Shaping a nanobody against a LytTR family regulator

The target was a LytTR family transcriptional regulator from Periweissella, or possibly one domain of it, and the binder was a nanobody of 125 residues. Nothing was tested at the bench: all structures and effects on binding are computed predictions.

Target sequence: MKITIEIDPSIPDLEVVLRTPQFNEQVSELQNILQAFDANQVPELIAPITYIKDDTEYYFNNAEVLFFETDDRDVYAHTINDAYIVKQRLYELEQRLMPGFMRISKSALLNVHAVYGLTRTVTGATVGFQNSPKVAFVSRRYFKDLKERLEEERNL

Starting nanobody: QVQLQESGGGTVQPGGSLKLSCSAAPETFSRFFTMGWFRQAPGQEREFVAGIRRSGRTTYYADSVKGRFTISRDNAMNAVYLQMNSVKAEDTAVYYCAAFRSGPPGLSPENVAYWGQGTQVTVSS

The predicted pose of the binder on its target:
Amino acid sequence: MKITIEIDPSIPDLEVVLRTPQFNEQVSELQNILQAFDANQVPELIAPITYIKDDTEYYFNNAEVLFFETDDRDVYAHTINDAYIVKQRLYELEQRLMPGFMRISKSALLNVHAVYGLTRTVTGATVGFQNSPKVAFVSRRYFKDLKERLEEERNL
Amino acid sequence: QVQLQESGGGTVQPGGSLKLSCSAAPETFSRFFTMGWFRQAPGQEREFVAGIRRSGRTTYYADSVKGRFTISRDNAMNAVYLQMNSVKAEDTAVYYCAAFRSGPPGLSPENVAYWGQGTQVTVSS
């Protein structure tokens, strides 16, 4: 990514121009960050998520998370082999991590880029992940939106 | 390979109590977000008994054991427990520890990623 700064005394305010050959998730994420900056919310959006297990703090990339889910009062981030507590509530994670993460039930937020398979069930659907026995459950309410989103990802 | 180790099986009289334990090596136990117990009587399919999530506060019970059995979890001790109270003859079975692929609604045998070897519980006078 190339970043240039042009100083132009003739413009009244800071102007940011995203020049891109195509609209994709990287561009969408940059747009969200810039909108939060303009709203004075950048610290909450760009601060790294801390992943906690057994009193140890971990600082791995958010892309390693397969899905988040609630368990009682806690929110857990599921990776291929493990689960970590996060400090954020599920709706805060949804706002921070969209569009790469998507709500799939009242209690779960899915990494759409981690999806390996989608299986219909009587109660909704299950999402499978590569190299993990874990599954995430998709409620009937969220299934159509998820399937449409996964089809959009395949066309990009 | 993942190894789930049950203990605490044996013979108990009707109305009595028994506590089952399940553990794994510490480096692998923390990977099991949802754990639970199934049982299998001779000639029967494995049936769900109880389940518990990582927090230790979210629990699930089969109707046949509600109010009599209590599942608990001690992540510091790397163990899951099944306290069996007021036992009945129909509780006689091999009890299997299970680590699930996910939490509910998938509390069926096909959603179990790893099984223990089983421990026999016999309720007899």

Residues are numbered sequentially along each chain, without an antibody scheme. The target's site spanned strands and loops, with an acidic stretch (Glu69, Asp71, Asp72, Asp74) beside Tyr76, His78 and Ala83, and a largely nonpolar patch (Pro133, Val135, Phe137). The nanobody's CDR2 loop faced the acidic stretch, its CDR1 residue Phe33 lay against Tyr76 and its neighbours, and CDR3 covered the nonpolar patch. Each mutant was compared with the parent sequence, the best design up to that point, and its swaps were carried forward only if it improved on that parent.

1. Pro105Ser, in CDR3, was predicted to bind far worse. The proline had rested against the target's Phe137, and with serine no reliable bound arrangement emerged. Proline offers an aromatic ring a nonpolar face and also restrains the backbone, so serine probably sacrificed both packing and loop shape.

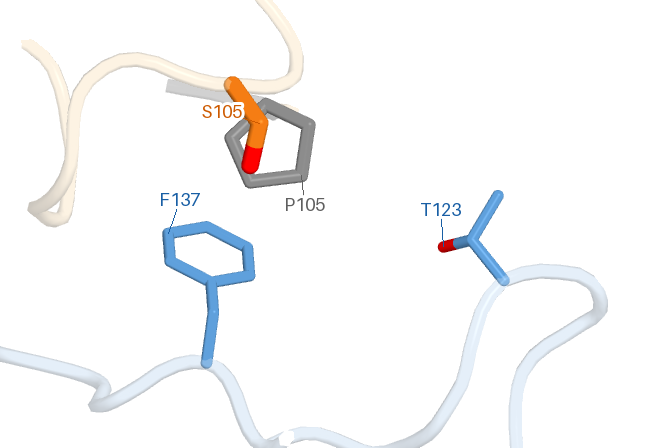
Pro105Ser near target Thr123 and Phe137, with the old side chain gray, the new one orange and target residues blue. Dashes in these pictures mark polar contacts in a single prediction; the discussion ignores those that don't recur across predictions.

2. Pro104Leu, one position earlier in CDR3, left predicted binding about the same and was not kept. The proline had only grazed the target's Phe137. Leucine packed against target Val135, while the binder's Ser102 shifted from Val135 to Lys134. The new contact may simply have replaced an old one.

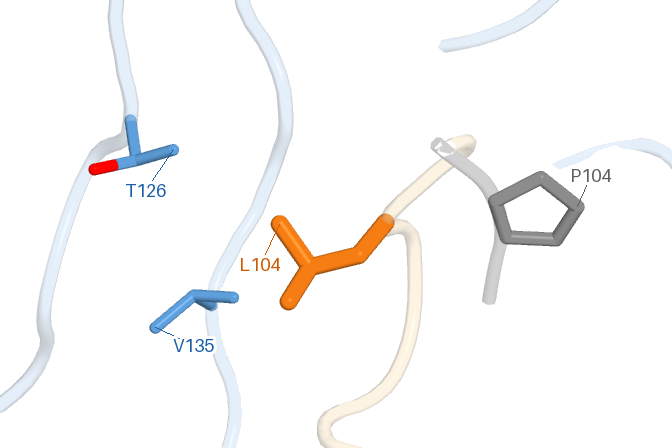
Pro104Leu with target Thr126 and Val135.

3. Arg31His in CDR1, together with Ser102Asn in CDR3, made predicted binding much worse. Arg31 had lain against the target's Asn81, and Ser102 against its Val135 and Phe137. The mutant could not be placed on the target with confidence, so there were no new contacts to interpret, and neither swap could be singled out.

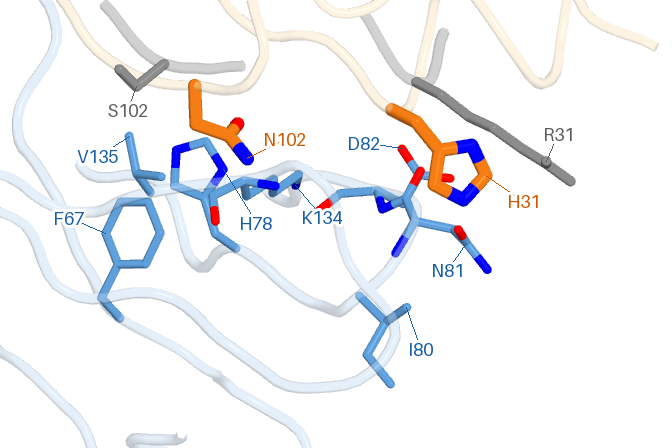
Arg31His and Ser102Asn, laid onto the earlier design's pose, with target residues including Asn81, Asp82, Lys134 and Val135.

4. With Arg53Lys in CDR2, the nanobody was predicted to bind better. Lysine preserved arginine's salt bridge to the target's Glu69 and its packing on Asp71, and added a hydrogen bond to the backbone of Thr70. Next door, the binder's Arg54 gained a backbone hydrogen bond to Asp71. The compact amine apparently fitted this acidic spot more closely than the broad guanidinium group. This mutant became the parent sequence.

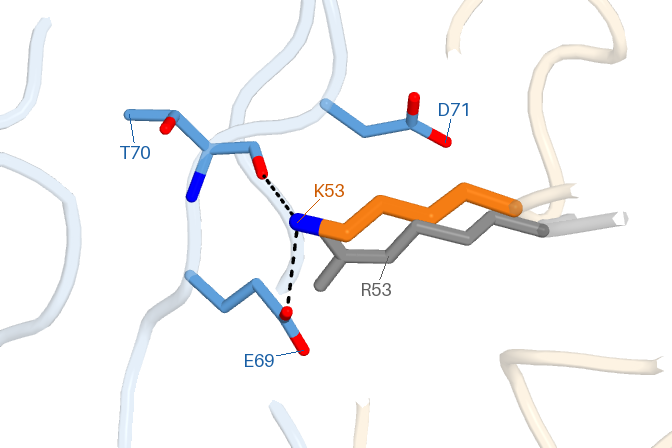
Arg53Lys with target Glu69, Thr70 and Asp71.

5. Ser102Ile and Ala113Leu, both in CDR3, were together predicted to bind better, and both were carried forward. Serine had packed on the target's Val135, whereas isoleucine only brushed Val135 and Ala136. Alanine had made no lasting contact, but leucine reached target Pro133, which the binder's Phe32 no longer touched. Binder Arg54 also hydrogen-bonded to the Ala83 backbone and came near the target's like-charged Lys53. Covering Pro133 with leucine was a plausible benefit, though this pair could not establish it.

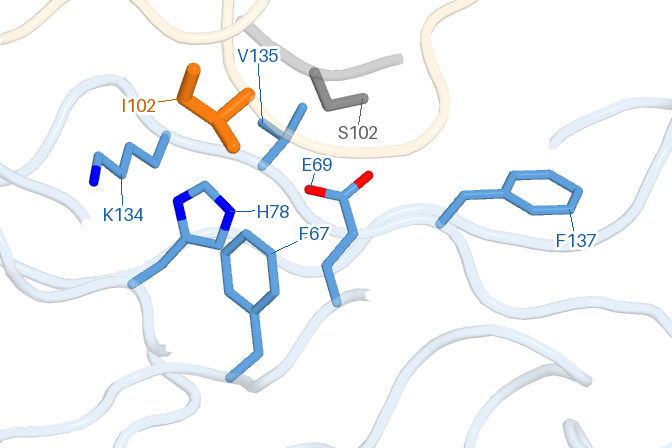
Ser102Ile with target residues including Lys134, Val135 and Phe137.

6. Gly106Glu in CDR3 gave a mutant predicted to bind better. Glycine, lacking a side chain, had no stable contact. Glutamate hydrogen-bonded to the target's Thr123 and packed against Phe137. It probably suited this boundary between polar and nonpolar surface because its carboxylate can accept a bond from a hydroxyl while its methylene groups lie against a ring. The swap joined the parent sequence.

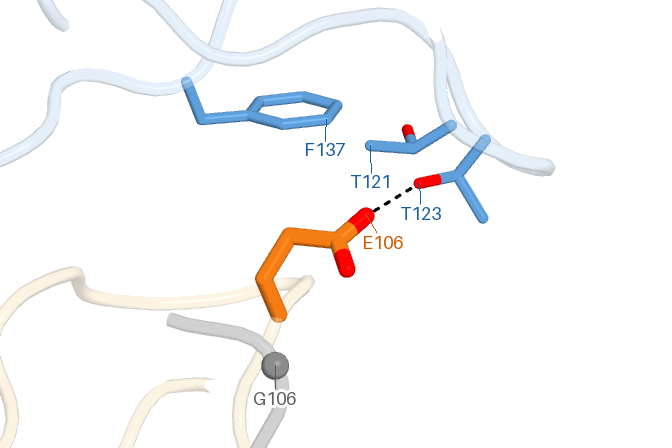
Gly106Glu with target Thr121, Thr123 and Phe137.

7. The CDR3 pair Ile102Gly and Asn111Tyr was predicted to bind better and became the new parent sequence. In the preceding parent, Ile102 had settled against the target's Val135 and Phe137, which glycine scarcely reached. Tyrosine, replacing an asparagine with no persistent contact, spread over target Thr126, Val135 and Phe137, and the binder's Arg101 gained packing on Pro133. The ring seemed to take over coverage of the patch, perhaps helped by the room glycine left, but the two effects were not separated.

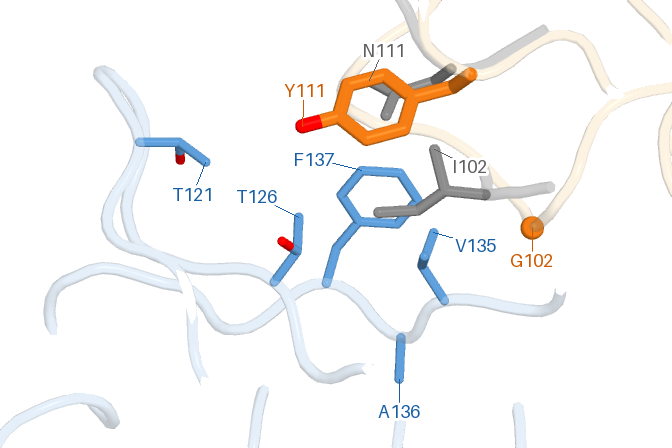
Ile102Gly and Asn111Tyr with target residues including Thr126, Val135 and Phe137.

8. Predicted binding was far worse with Arg101His and Gly103Leu in CDR3, so the parent stood. Arginine had hydrogen-bonded to the backbone of the target's Pro133 and packed on Pro133 and Val135. Histidine touched Pro133 and Lys134 but lost that bond and Val135, perhaps for lack of reach. Leucine, like the glycine before it, barely met the target. Farther off, binder Ser30 lost its backbone hydrogen bond to target Lys53, and binder Arg54 lost a salt bridge to Asp82. Either swap could have been responsible.

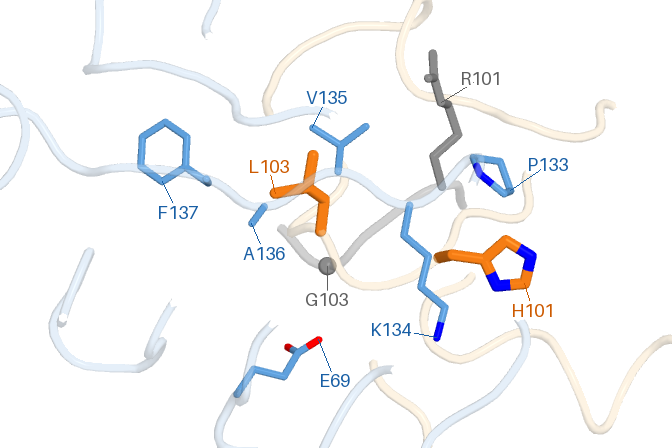
Arg101His and Gly103Leu with target residues including Pro133, Lys134, Val135 and Phe137.

9. Leu113Thr in CDR3 was predicted to bind worse. Leucine had packed against the target's Pro133, while the shorter, more polar threonine held no contact there. The binder's Ser30 and Arg54 again lost their bonds to target Lys53 and Asp82. As with the original alanine, a short side chain seemed unable to reach the proline, which supported a role for leucine in mutant 5.

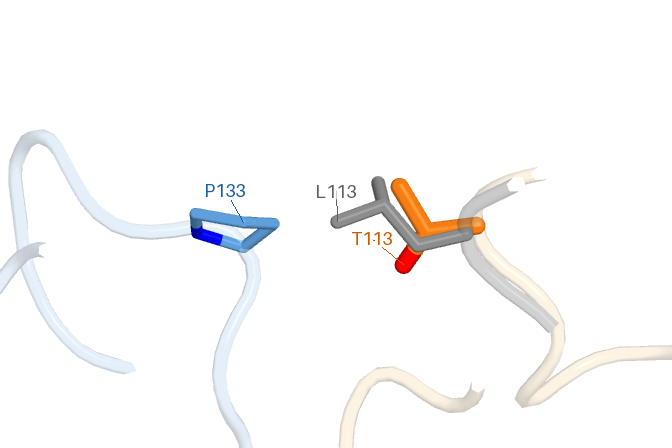
Leu113Thr with target Pro133.

10. After Arg31Asn in CDR1, predicted binding was worse. Both residues only skimmed the target's Lys53, Asn81 and Asp82, so the local contacts did not explain the result. The same Ser30 and Arg54 bonds disappeared from the binder. Arginine's positive charge may have helped at a distance near an acidic surface, but that remained conjecture.

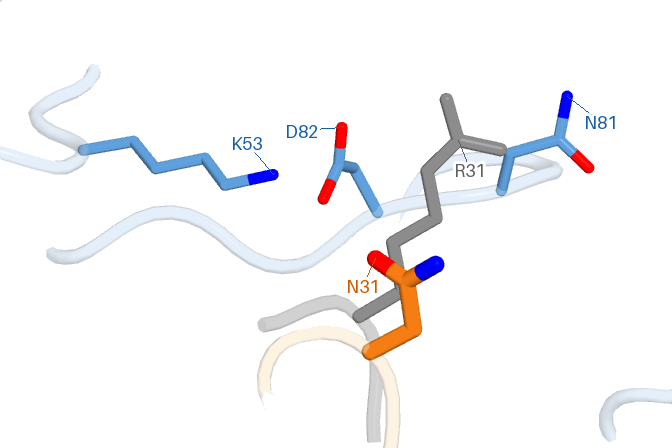
Arg31Asn with target Lys53, Asn81 and Asp82.

11. Combining Pro105Gly and Leu113Phe in CDR3 produced a mutant predicted to bind far worse. Glycine barely reached the target's Phe137, on which proline had packed, whereas phenylalanine maintained leucine's contact with Pro133. The binder's Ser30 and Arg54 bonds were lost once more. Given mutant 1, removing the proline was the likelier cause, although phenylalanine was not tested alone.

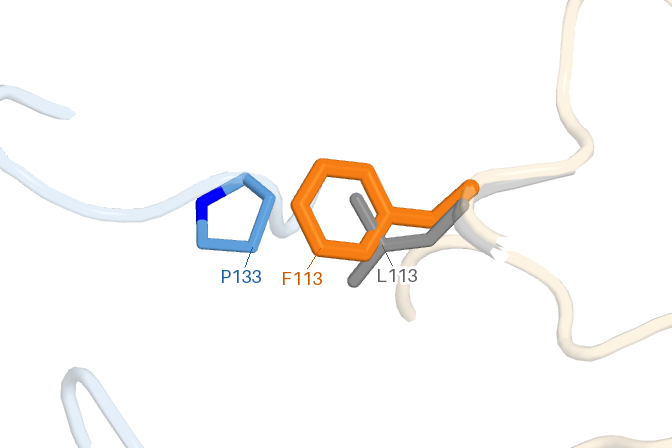
Leu113Phe with target Pro133.

12. Arg54Trp, in CDR2, was predicted to bind worse. Tryptophan retained the backbone hydrogen bond to the target's Asp71 and the packing on Tyr76, and removed the charge close to target Lys53. It gave up the salt bridge to Asp82 and the hydrogen bond to the Ala83 backbone. The binder's Phe33 also left Glu69, and Ser30 lost its backbone bond. A bulky, neutral ring probably suited this acidic neighbourhood less well than a flexible, positive chain.

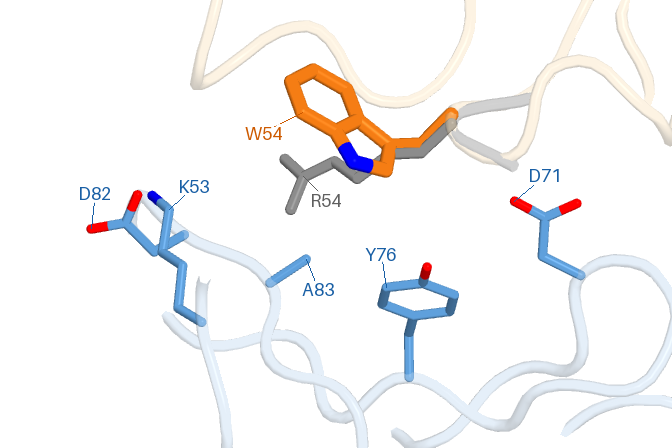
Arg54Trp with target Lys53, Asp71, Tyr76, Asp82 and Ala83.

13. For Ser55Tyr in CDR2, the prediction was much worse binding. Serine had hydrogen-bonded to the target's Asp71 through both its backbone and its hydroxyl, and the tyrosine mutant yielded no dependable bound structure. Tyrosine carries its hydroxyl much farther from the backbone, so it probably could not reproduce that close grip, and its ring may have lacked room.

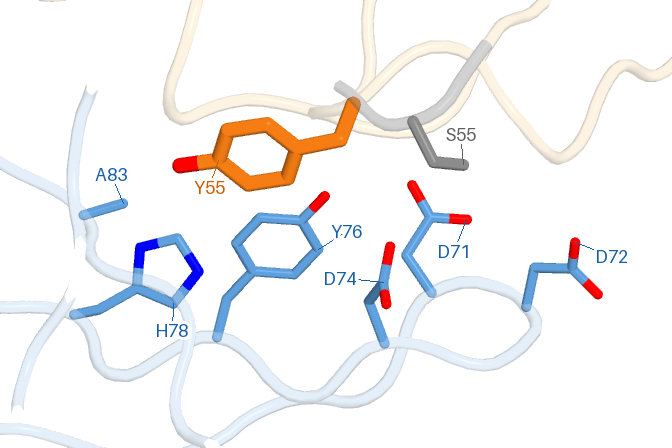
Ser55Tyr with target residues including Asp71, Asp72, Asp74 and Tyr76.

14. Arg31Phe in CDR1 and Lys53Met in CDR2 were jointly predicted to bind far worse. Phenylalanine made more contact than arginine, packing on the target's Asn81, Pro133 and Lys134. Methionine lay against Glu69 and Asp71 but lost lysine's salt bridge to Glu69 and hydrogen bond to Thr70. Binder Phe33 also left Glu69, and Ser30 lost its backbone bond. Leaving the carboxylate without its positive partner was probably costly, though the swap at position 31 may have contributed.

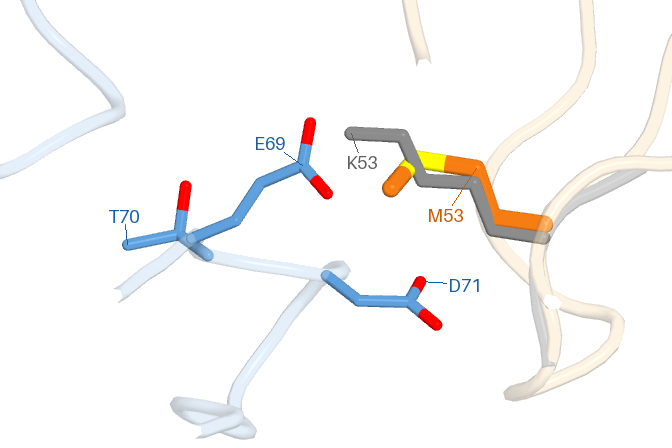
Lys53Met with target Glu69, Thr70 and Asp71.

15. On its own, Arg101Tyr in CDR3 was predicted to bind far worse. Like histidine in mutant 8, tyrosine packed on the target's Pro133 and Lys134 but lost Val135 and the hydrogen bond to the Pro133 backbone. Binder Phe33 slipped off Ala83, and the Ser30 backbone bond went too. Neither ring seemed able to imitate arginine, whose long chain can follow a nonpolar surface and still donate a bond to a carbonyl.

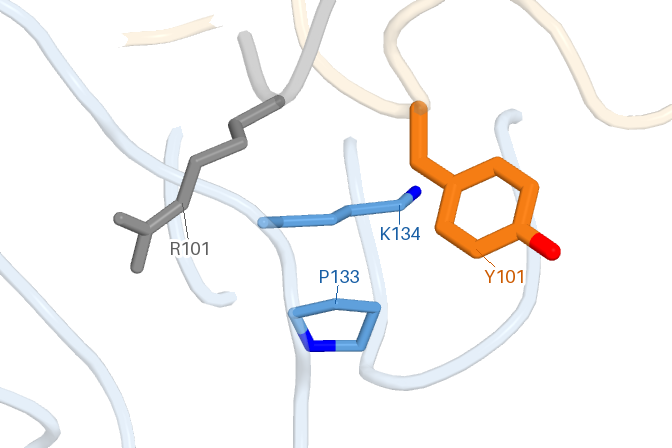
Arg101Tyr with target Pro133 and Lys134, the old binder laid onto the new pose.

16. Ser55Thr in CDR2 with Tyr111Met in CDR3 led to much worse predicted binding. Threonine preserved serine's hydrogen bonding to the target's Asp71 and added packing there. Methionine still touched target Thr126 but not Val135 or Phe137, and the binder's Ser30 and Arg54 bonds were again absent. Losing the broad aromatic cover looked the likelier explanation, but a cost from threonine's extra methyl group could not be excluded.

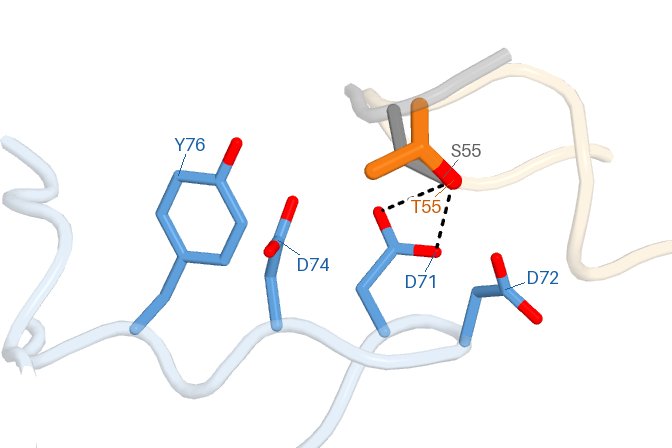
Ser55Thr with target Asp71, Asp72, Asp74 and Tyr76.

17. Arg54Lys in CDR2 made little difference to predicted binding and was not adopted. Lysine kept the backbone bond to the target's Asp71 and the packing on Tyr76, and no longer sat close to target Lys53. It lost the bonds to Asp82 and Ala83, and binder Ser30 lost its backbone bond as well. These bonds therefore seemed dispensable, and their loss was a poor explanation for earlier setbacks. Tryptophan's cost more likely came from its bulk or missing charge.

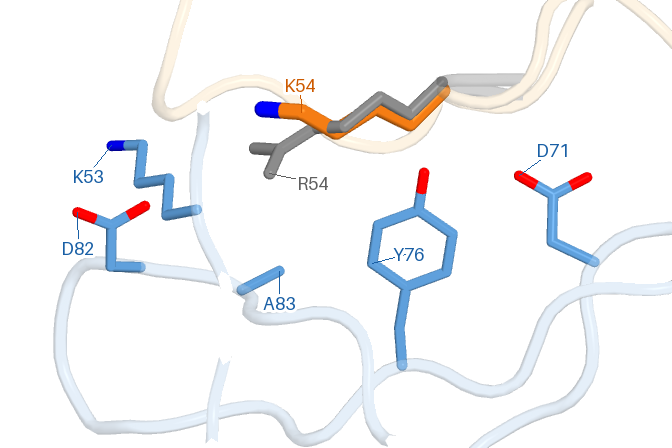
Arg54Lys with target Lys53, Asp71, Tyr76, Asp82 and Ala83.

The best design overall was mutant 7, which differed from the start by Arg53Lys, Ser102Gly, Gly106Glu, Asn111Tyr and Ala113Leu. It was predicted to bind far better than the starting nanobody, with a confidently modelled interface.

Final nanobody: QVQLQESGGGTVQPGGSLKLSCSAAPETFSRFFTMGWFRQAPGQEREFVAGIKRSGRTTYYADSVKGRFTISRDNAMNAVYLQMNSVKAEDTAVYYCAAFRGGPPELSPEYVLYWGQGTQVTVSS

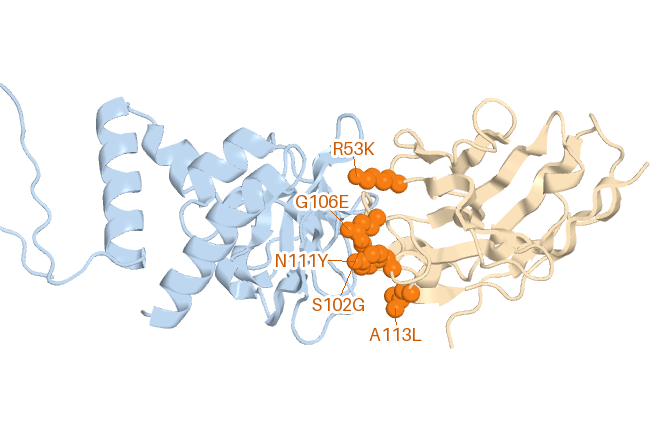
The whole final complex, with the target pale blue, the binder pale orange and side chains that differ from the start as orange spheres.

On the target's acidic stretch, the predictions favored positive charge and small hydrogen-bonding side chains. Binder position 53 did best with lysine, pairing with target Glu69 and the Thr70 backbone. Position 54 accepted arginine or lysine, and position 55 suited serine against target Asp71. The binder's Phe33, Arg57 and Thr58 also contacted this region but were never varied, and Arg31 was best left in place for reasons the contacts did not reveal.

On the nonpolar patch, the predictions favored binder Arg101 and Leu113 at target Pro133, Pro105 against Phe137, and Tyr111 across Thr126, Val135 and Phe137, alongside Gly102. At its polar edge, binder Glu106 bonded to target Thr121 and Thr123. The changes to avoid were large rings at binder positions 54, 55 and 101, a short polar residue at 113 and loss of Pro105, and probably also a neutral residue at 53 or loss of the ring at 111.